# Shaping a minibinder against FliW

Our target is the flagellar assembly factor FliW from Pelosinus: MDKSEQPKKIHFPKGLIGLENYRNFSLTELPDQTMFWLLQSLEDEDFGLVVTNPFWFMPDYEFQLDDVQAEQVGDNSNLGVFVTVNVASTPEKITANLMGPIVVNQNTGIACQVLVSNKNYTLQYNLMAANLAGG

We start from this 65-residue minibinder: QRLRDGVDLEEVNKFYGPEAPVSNGSPSPRQQRAVNALAKELKIPPVPFEVVEENGKVVIRRAPQ

Predicted structure:
Amino acid sequence: MDKSEQPKKIHFPKGLIGLENYRNFSLTELPDQTMFWLLQSLEDEDFGLVVTNPFWFMPDYEFQLDDVQAEQVGDNSNLGVFVTVNVASTPEKITANLMGPIVVNQNTGIACQVLVSNKNYTLQYNLMAANLAGG
Amino acid sequence: QRLRDGVDLEEVNKFYGPEAPVSNGSPSPRQQRAVNALAKELKIPPVPFEVVEENGKVVIRRAPQ
């Protein structure tokens, strides 16, 4: 078996916003592309969320961790940053949630989800429109 | 006990989007085709981010070019 894809285990001590009982996930790349991952619950195999890197379509993206979040994440030398994706069945309607970024300590697998209060960010940021504007 | 007990699906759908939770733990074939089509159209190269301390807070933002 090819070792090109290994599940990464991610633990959220506080769970996800609105889904606080969902704390343990695997993170795997979706097939035939490199921009989107599946965050799949280890507690409920029928539940998952698609995630992506927000900096690829909003380079000026910025947010802060509060003291509690920074303590939970720990060492910040190797962080991953993701946002969840509403995967509409047409590519032109696919959106990302810029208000709920996920920060992963990639050395430990400990993660938190941050609620960002920037008025310029939206829950449904259209990714196709962002690409056309940037491209 | 069911893990989904106490989940308010209306609030979850409002925050994540009604199509964000995937059935059966993975995207449907139609959703996967939409993701692959979008990924093919994305032309912005990966942009690195940095983690810095400003005014006593940890800030995550675009790394300098």

The binder stretches across a broad site. Its first helix lies by the target's Ile17 and Leu19, and a loop runs along the target's Phe47 and Gly48. Its second helix meets the target's Phe36 and Met128, and its two strands cover the target's Phe55 and Leu65.

Every structure and effect we discuss is a computed prediction about the interface, with nothing measured. Each round makes mutations in the working design, the best binder so far, and is compared with it.

## 1. Positions 19 and 61

We put tyrosine in place of both Glu19, a loop residue touching the target's Asn86 and Ala88, and Arg61, a strand residue against the target's Glu62.

Predicted affinity is lower. Tyr19 adds a backbone hydrogen bond to the target's Val87, and Tyr61 still meets Glu62. Losing a positive charge beside that glutamate may be the cost, though the two mutations can't be separated.

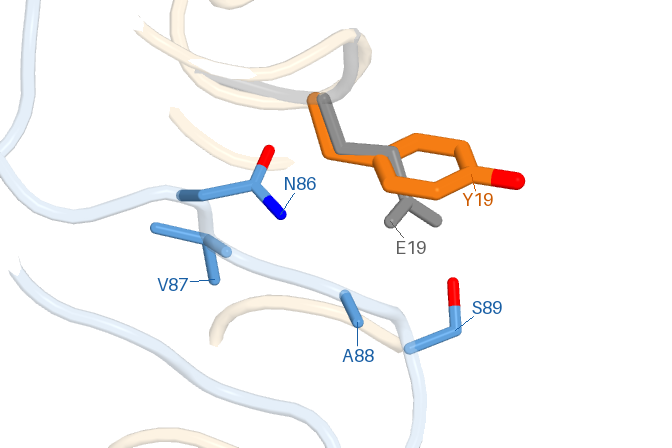
Tyrosine (orange) in place of Glu19 (gray), with the target's Asn86, Val87, Ala88 and Ser89 (blue). Here and below, any dashes link polar atoms that lie close in one sampled model; some don't hold up in repeat predictions, and the text doesn't count them.

## 2. Positions 19 and 62

Back at Glu19, we try serine, along with methionine in place of Arg62, which rests on the target's Pro59.

Predicted binding is essentially unchanged, so we keep the original. Ser19 leaves the target's Ala88 but retains the hydrogen bond to Asn86, which needs only the binder's backbone. Met62 still reaches the proline. Neither original charge seems essential.

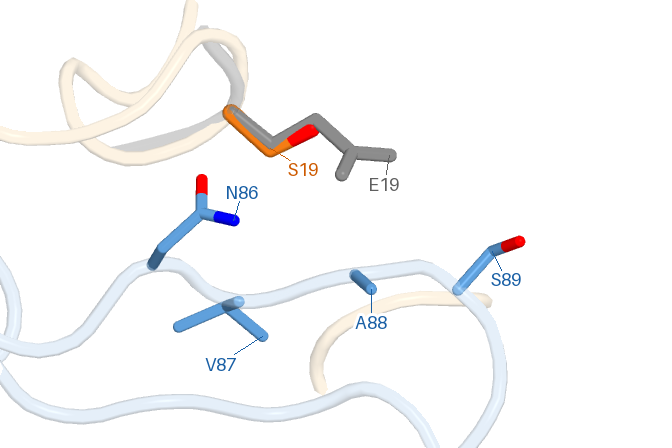
Serine in place of Glu19, near the target's Asn86, Val87 and Ala88.

## 3. Positions 38 and 60

Next comes methionine in place of Leu38, where the second helix meets the target's Phe36, Ile94, Leu127 and Met128. Phenylalanine goes in place of Ile60, a strand residue against the target's Phe55, Phe63, Leu65 and Val103.

The modelled interaction is about as strong, and neither mutation is kept. Met38 adds the target's Pro91, while Phe60 trades Phe55 for Leu79 and Val81. Both patches appear to accept another sizeable hydrophobic side chain.

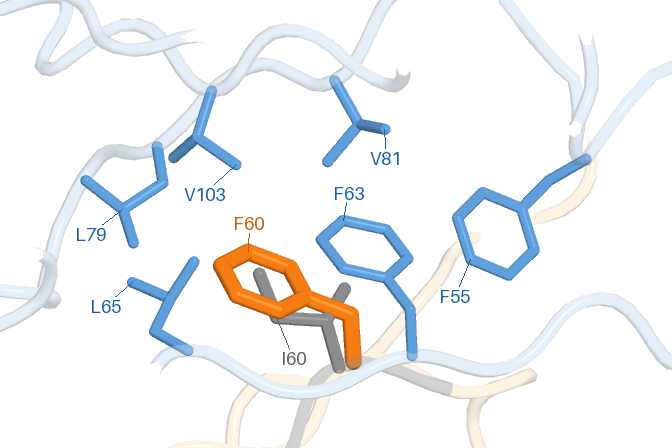
Phenylalanine in place of Ile60, among the target's Phe55, Phe63, Leu65, Leu79, Val81 and Val103.

## 4. Positions 15 and 49

We put glutamine in place of Phe15, a first-helix residue touching the target's Ile17, Asn97, Leu115 and Leu123. We also put lysine in place of Phe49, which covers the target's Phe55, Leu79, Gly80 and Val81.

This design comes out far behind in the prediction. Gln15 has no lasting contact. Lys49 hydrogen-bonds to the backbone of the target's Leu79, but brings a charge to a greasy surface. Either lost ring could be responsible.

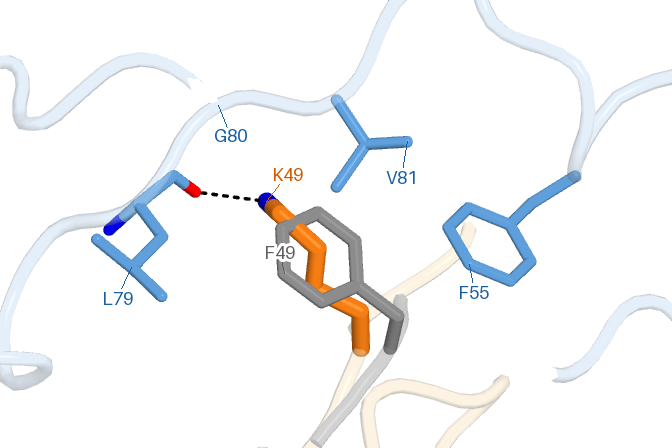
Lysine in place of Phe49, beside the target's Phe55, Leu79, Gly80 and Val81.

## 5. Positions 16 and 61

Here glutamine goes in place of Tyr16, and serine in place of Arg61, beside the target's Glu62. The tyrosine lies against the target's Ile17, Leu19 and Thr84, and hydrogen-bonds to Gln113 and the Ile17 backbone.

Predicted binding is reduced. Gln16 gives up those partners for the target's Leu49 and Asn86, and Ser61 stays by Glu62 without a charge. Glutamine probably can't match tyrosine's combination of flat surface and hydroxyl.

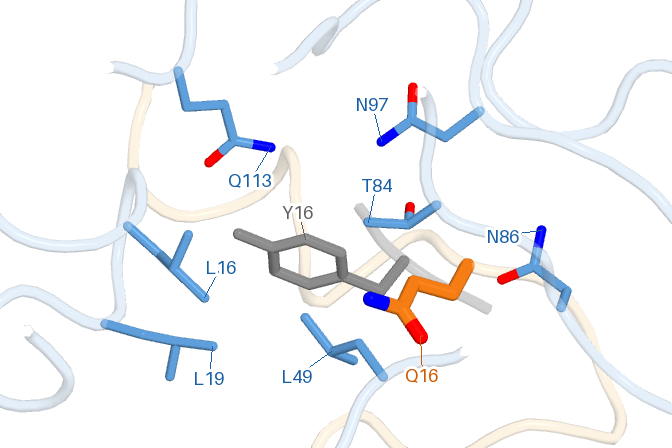
Glutamine in place of Tyr16, near the target's Leu19, Leu49, Thr84, Asn86 and Gln113.

## 6. Positions 18 and 61

Now take methionine in place of Pro18, a loop residue grazing the target's Asn86, and tryptophan in place of Arg61.

The modelled interaction gets weaker. Both keep their old neighbors, so their contacts explain little. The loop may miss proline's stiffness, and we have again removed the charge beside the target's Glu62.

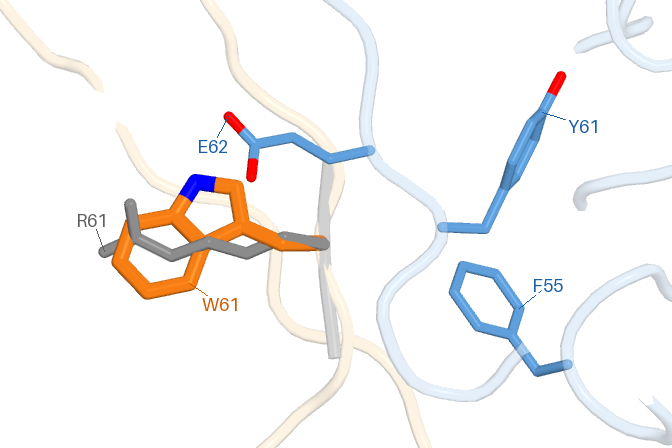
Tryptophan in place of Arg61, with the target's Phe55, Tyr61 and Glu62.

## 7. Positions 15 and 36

We return to Phe15 in its hydrophobic patch and try leucine. With it comes glutamine in place of Asn36, on the second helix, which only brushes the target's Pro31, Asp32 and Gln33.

Predicted affinity is much lower. Gln36 gains a hydrogen bond to the backbone of the target's Pro31. Leu15 keeps the target's Ile17 and Asn97 but loses Leu115 and Leu123, suggesting that this position needs the ring's reach as well as its greasiness.

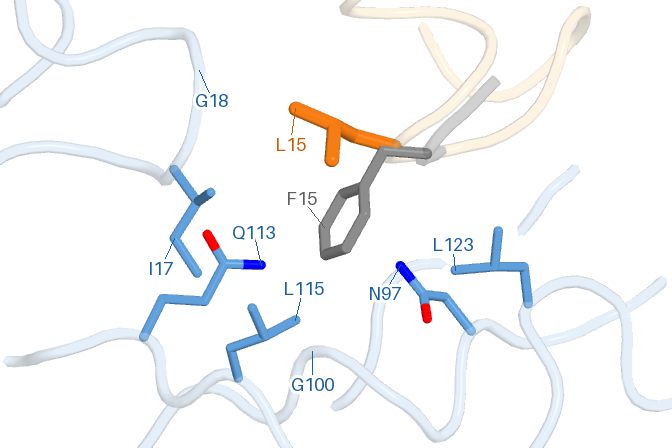
Leucine in place of Phe15, near the target's Ile17, Asn97, Leu115 and Leu123.

## 8. Positions 44 and 46

In the loop after the second helix, we put valine in place of Ile44 and lysine in place of Pro46. Both old residues touch the target's Trp56.

The pair comes out ahead in the prediction and enters the working design. Both keep Trp56. Val44 adds the target's Met35, Phe57 and Asn131, and Lys46 hydrogen-bonds to the side chain and backbone of the target's Thr34. A smaller side chain and the release from proline may let the loop settle closer, but the credit belongs to the pair.

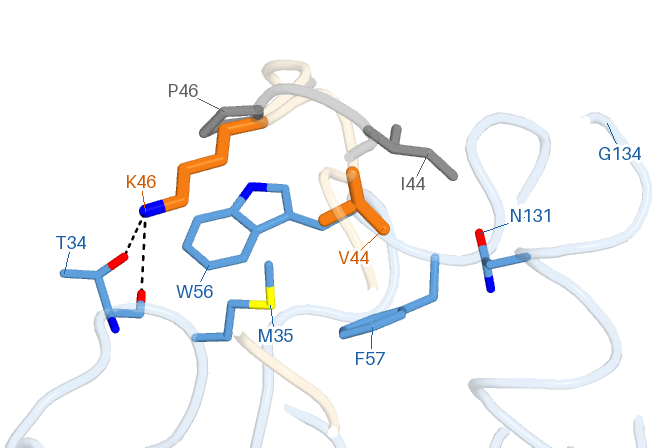
Valine in place of Ile44 and lysine in place of Pro46, by the target's Thr34, Met35, Trp56, Phe57 and Asn131.

## 9. Positions 14 and 62

We try arginine in place of Lys14, which skims the target's Leu123, and tyrosine in place of Arg62, against the target's Pro59.

Together they are expected to hurt. Arg14 remains peripheral, while Tyr62 keeps the proline and adds a backbone hydrogen bond to the target's Tyr61. These contacts don't explain the decline, although the binder's Val44 does lose the target's Phe57.

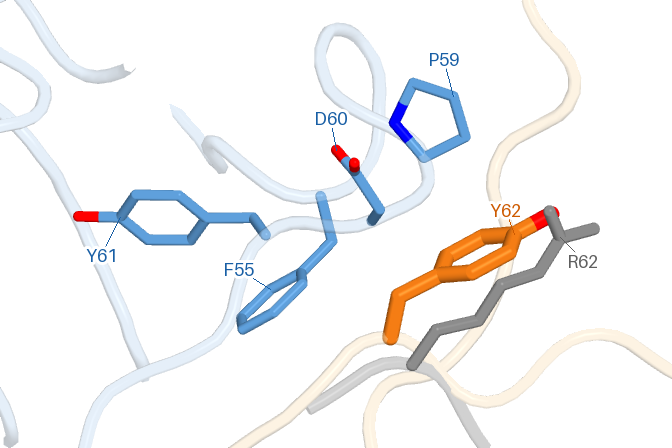
Tyrosine in place of Arg62, near the target's Phe55, Pro59, Asp60 and Tyr61.

## 10. Positions 16 and 42

This round puts tryptophan in place of Tyr16, the partner of the target's Gln113. It also puts tyrosine in place of Leu42, a loop residue against the target's Phe57, Met128 and Asn131.

Predicted binding is sharply reduced. Trp16 spreads to the target's Leu16 and Leu49 but no longer hydrogen-bonds to Gln113. Tyr42 trades the target's Phe57 and Met128 for Met35, Trp56 and Leu127. The added bulk may disturb the fit, despite the new contacts.

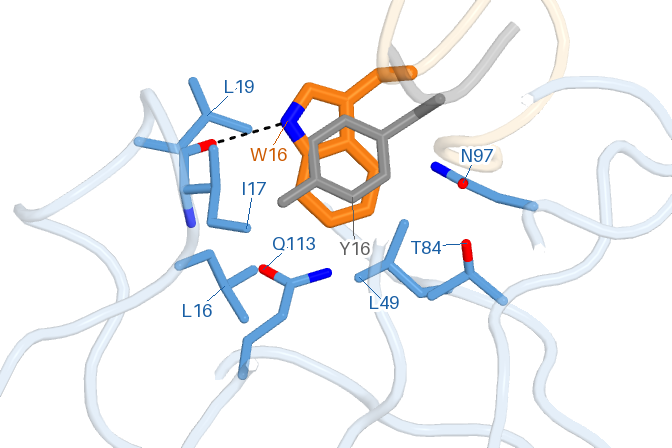
Tryptophan in place of Tyr16, among the target's Leu16, Ile17, Leu19, Leu49, Thr84 and Gln113.

## 11. Positions 30 and 38

On the second helix, tyrosine goes in place of Arg30, which touches the target's Ser89. Asparagine goes in place of Leu38, now against the target's Phe36, Pro91, Ile94 and Met128.

The modelled interaction gets much weaker. Tyr30 finds no stable partner, and Asn38 loses Pro91 but stays among the others. Since methionine was tolerated here, burying a polar amide is a plausible penalty.

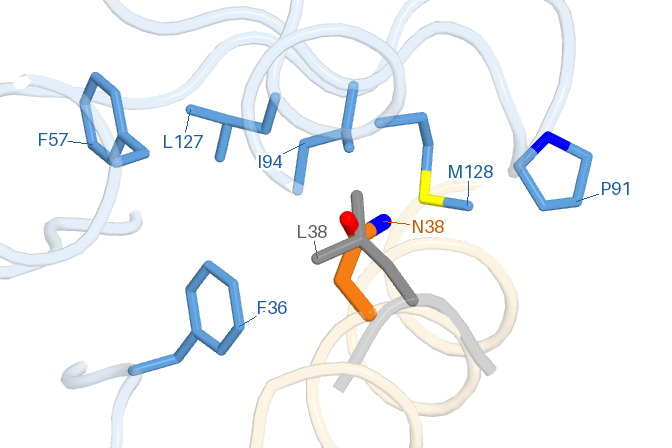
Asparagine in place of Leu38, near the target's Phe36, Pro91, Ile94 and Met128.

## 12. Positions 17 and 26

We put histidine in place of Gly17, lightly touching the target's Asn86 and Gln124, and isoleucine in place of Ser26, just within reach of the target's Leu38.

The design comes out behind in the prediction. Ile26 settles against that leucine, while His17 only grazes the target's Leu49. Perhaps the loop needs a backbone shape that glycine adopts more easily.

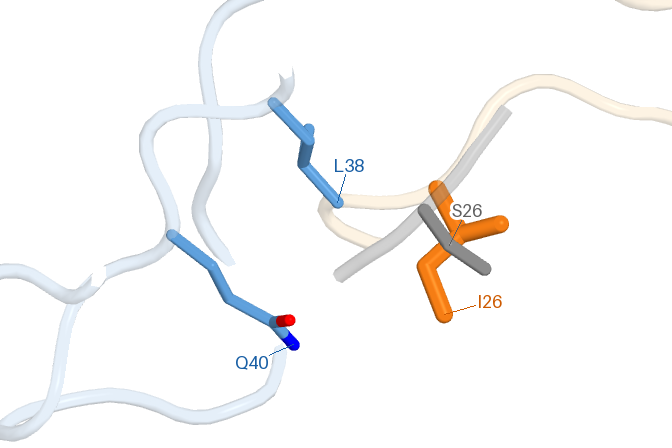
Isoleucine in place of Ser26, beside the target's Leu38 and Gln40.

## 13. Positions 21 and 41

Consider valine in place of Pro21, a loop residue on the target's Phe47, and threonine in place of Glu41, where the second helix touches the target's Met128.

Predicted affinity is higher, and both join the working design. Each keeps the same partner, so the reason isn't evident from their contacts. Valine may suit the extended backbone, and threonine removes a charge beside a hydrophobic residue.

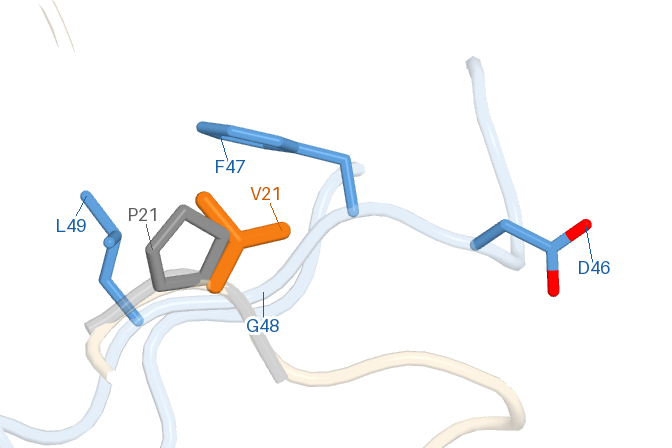
Valine in place of Pro21, along the target's Asp46, Phe47, Gly48 and Leu49.

## 14. Positions 15 and 16

We put methionine in place of Phe15 and histidine in place of Tyr16. Together, the old rings cover the target's Ile17, Leu19, Leu49, Thr84, Leu115 and Leu123.

This is expected to hurt badly. Met15 touches only the target's Gly100 and His16 only Leu19, with their hydrogen bonds gone. The first helix appears to have lost its anchors.

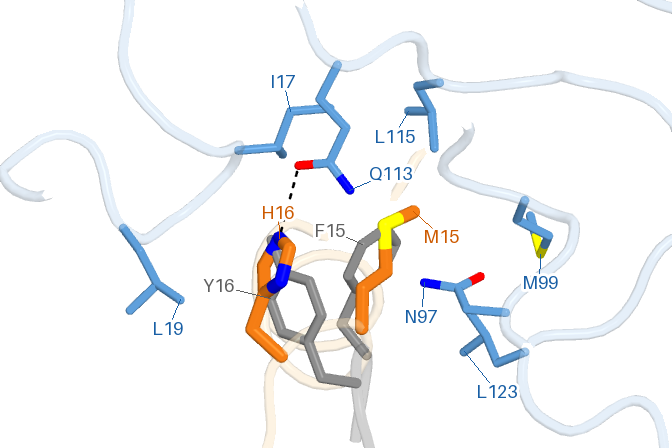
Methionine in place of Phe15 and histidine in place of Tyr16, near the target's Ile17, Leu19, Asn97 and Gln113.

## 15. Positions 19 and 27

Isoleucine goes in place of Glu19, by the target's Asn86 and Ala88, and lysine in place of Pro27, a loop residue on the target's Leu30.

Predicted affinity falls a long way. Ile19 shifts to the target's Phe47 and loses the Asn86 hydrogen bond, while Lys27 makes no persistent contact. Serine was tolerated at 19, so a displaced loop or the missing proline is a likelier cause than the lost charge.

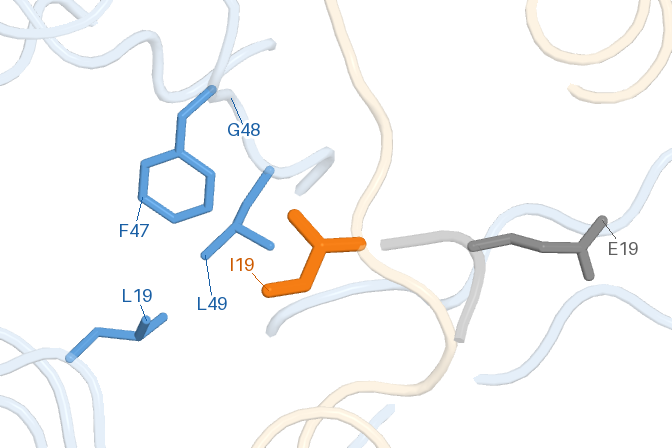
Isoleucine in place of Glu19, with the old binder laid onto the new pose, near the target's Leu19, Phe47, Gly48 and Leu49.

## 16. Positions 22 and 60

We try phenylalanine in place of Val22, which touches the target's Leu38 and pairs backbones with its Gly48. Serine goes in place of Ile60, which sits in the hydrophobic patch and pairs backbones with the target's Phe63.

The modelled interaction is far weaker. Phe22 adds the target's Leu49, Val50 and Val87, but Ser60 keeps only Phe55 and loses its backbone pairing. Emptying that patch is the likelier cause, though the new ring could also crowd the loop.

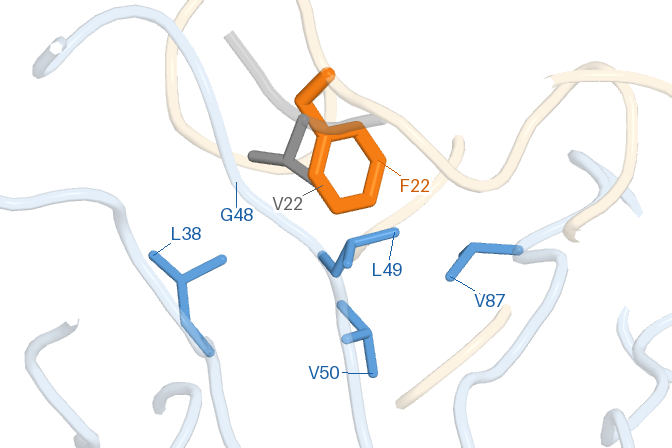
Phenylalanine in place of Val22, among the target's Leu38, Gly48, Leu49, Val50 and Val87.

## 17. Positions 7 and 42

We put leucine in place of Val7, a loop residue on the target's Leu19, and methionine in place of Leu42, now against the target's Phe57, Met128, Asn131 and Leu132.

Predicted binding is reduced. Leu7 keeps its partner, while Met42 swaps the target's Met128 and Leu132 for Met35 and Leu127. Tyrosine here also lost Met128, so leucine's shape may fit best.

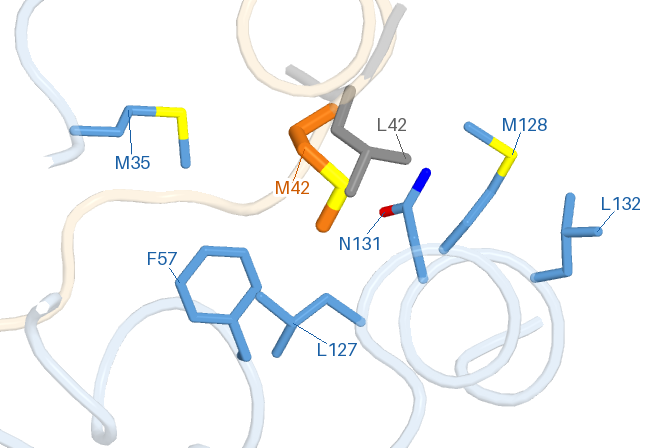
Methionine in place of Leu42, near the target's Met35, Phe57, Leu127, Met128, Asn131 and Leu132.

## The final design

The best binder carries Val21, Thr41, Val44 and Lys46, from rounds 8 and 13. It comes out far ahead of the start in the prediction, with a confidently modelled interface.

Here is its sequence: QRLRDGVDLEEVNKFYGPEAVVSNGSPSPRQQRAVNALAKTLKVPKVPFEVVEENGKVVIRRAPQ

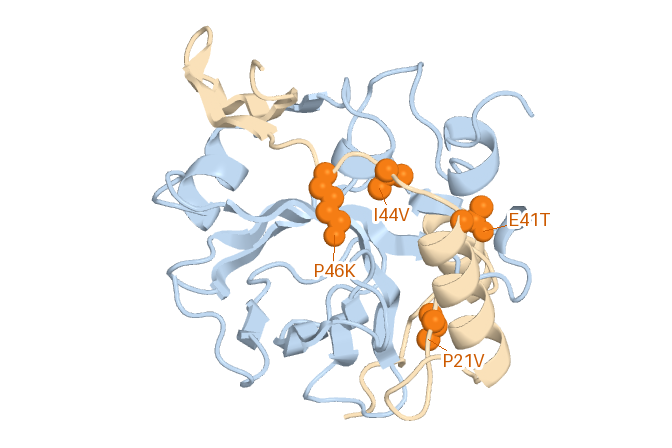
The final complex, with the target pale blue, the binder pale orange and the side chains that differ from the start as orange spheres.

## What this target wants

Because the mutations came in pairs, each positional lesson is an inference. The predictions favor keeping the binder's Phe15 and Tyr16, the first reaching the target's Leu115 and Leu123, the second hydrogen-bonding to its Gln113. They favor sizeable hydrophobic residues further along the binder: leucine or methionine at 38, leucine at 42, phenylalanine at 49, and isoleucine or phenylalanine at 60.

In the binder's loops, they favor Val44 with Lys46 around the target's Trp56 and Thr34, and Val21 together with the helix's Thr41. Arg61 looks worth keeping beside the target's Glu62, as do the binder's backbone bonds to the target's Gly48, Phe63 and Asn86.

The predictions discourage polar residues in the hydrophobic patches, extra bulk at binder positions 16 and 42, and replacing the binder's Gly17, Pro18 or Pro27. A larger side chain that touches more of FliW is not, for that reason alone, expected to bind it better.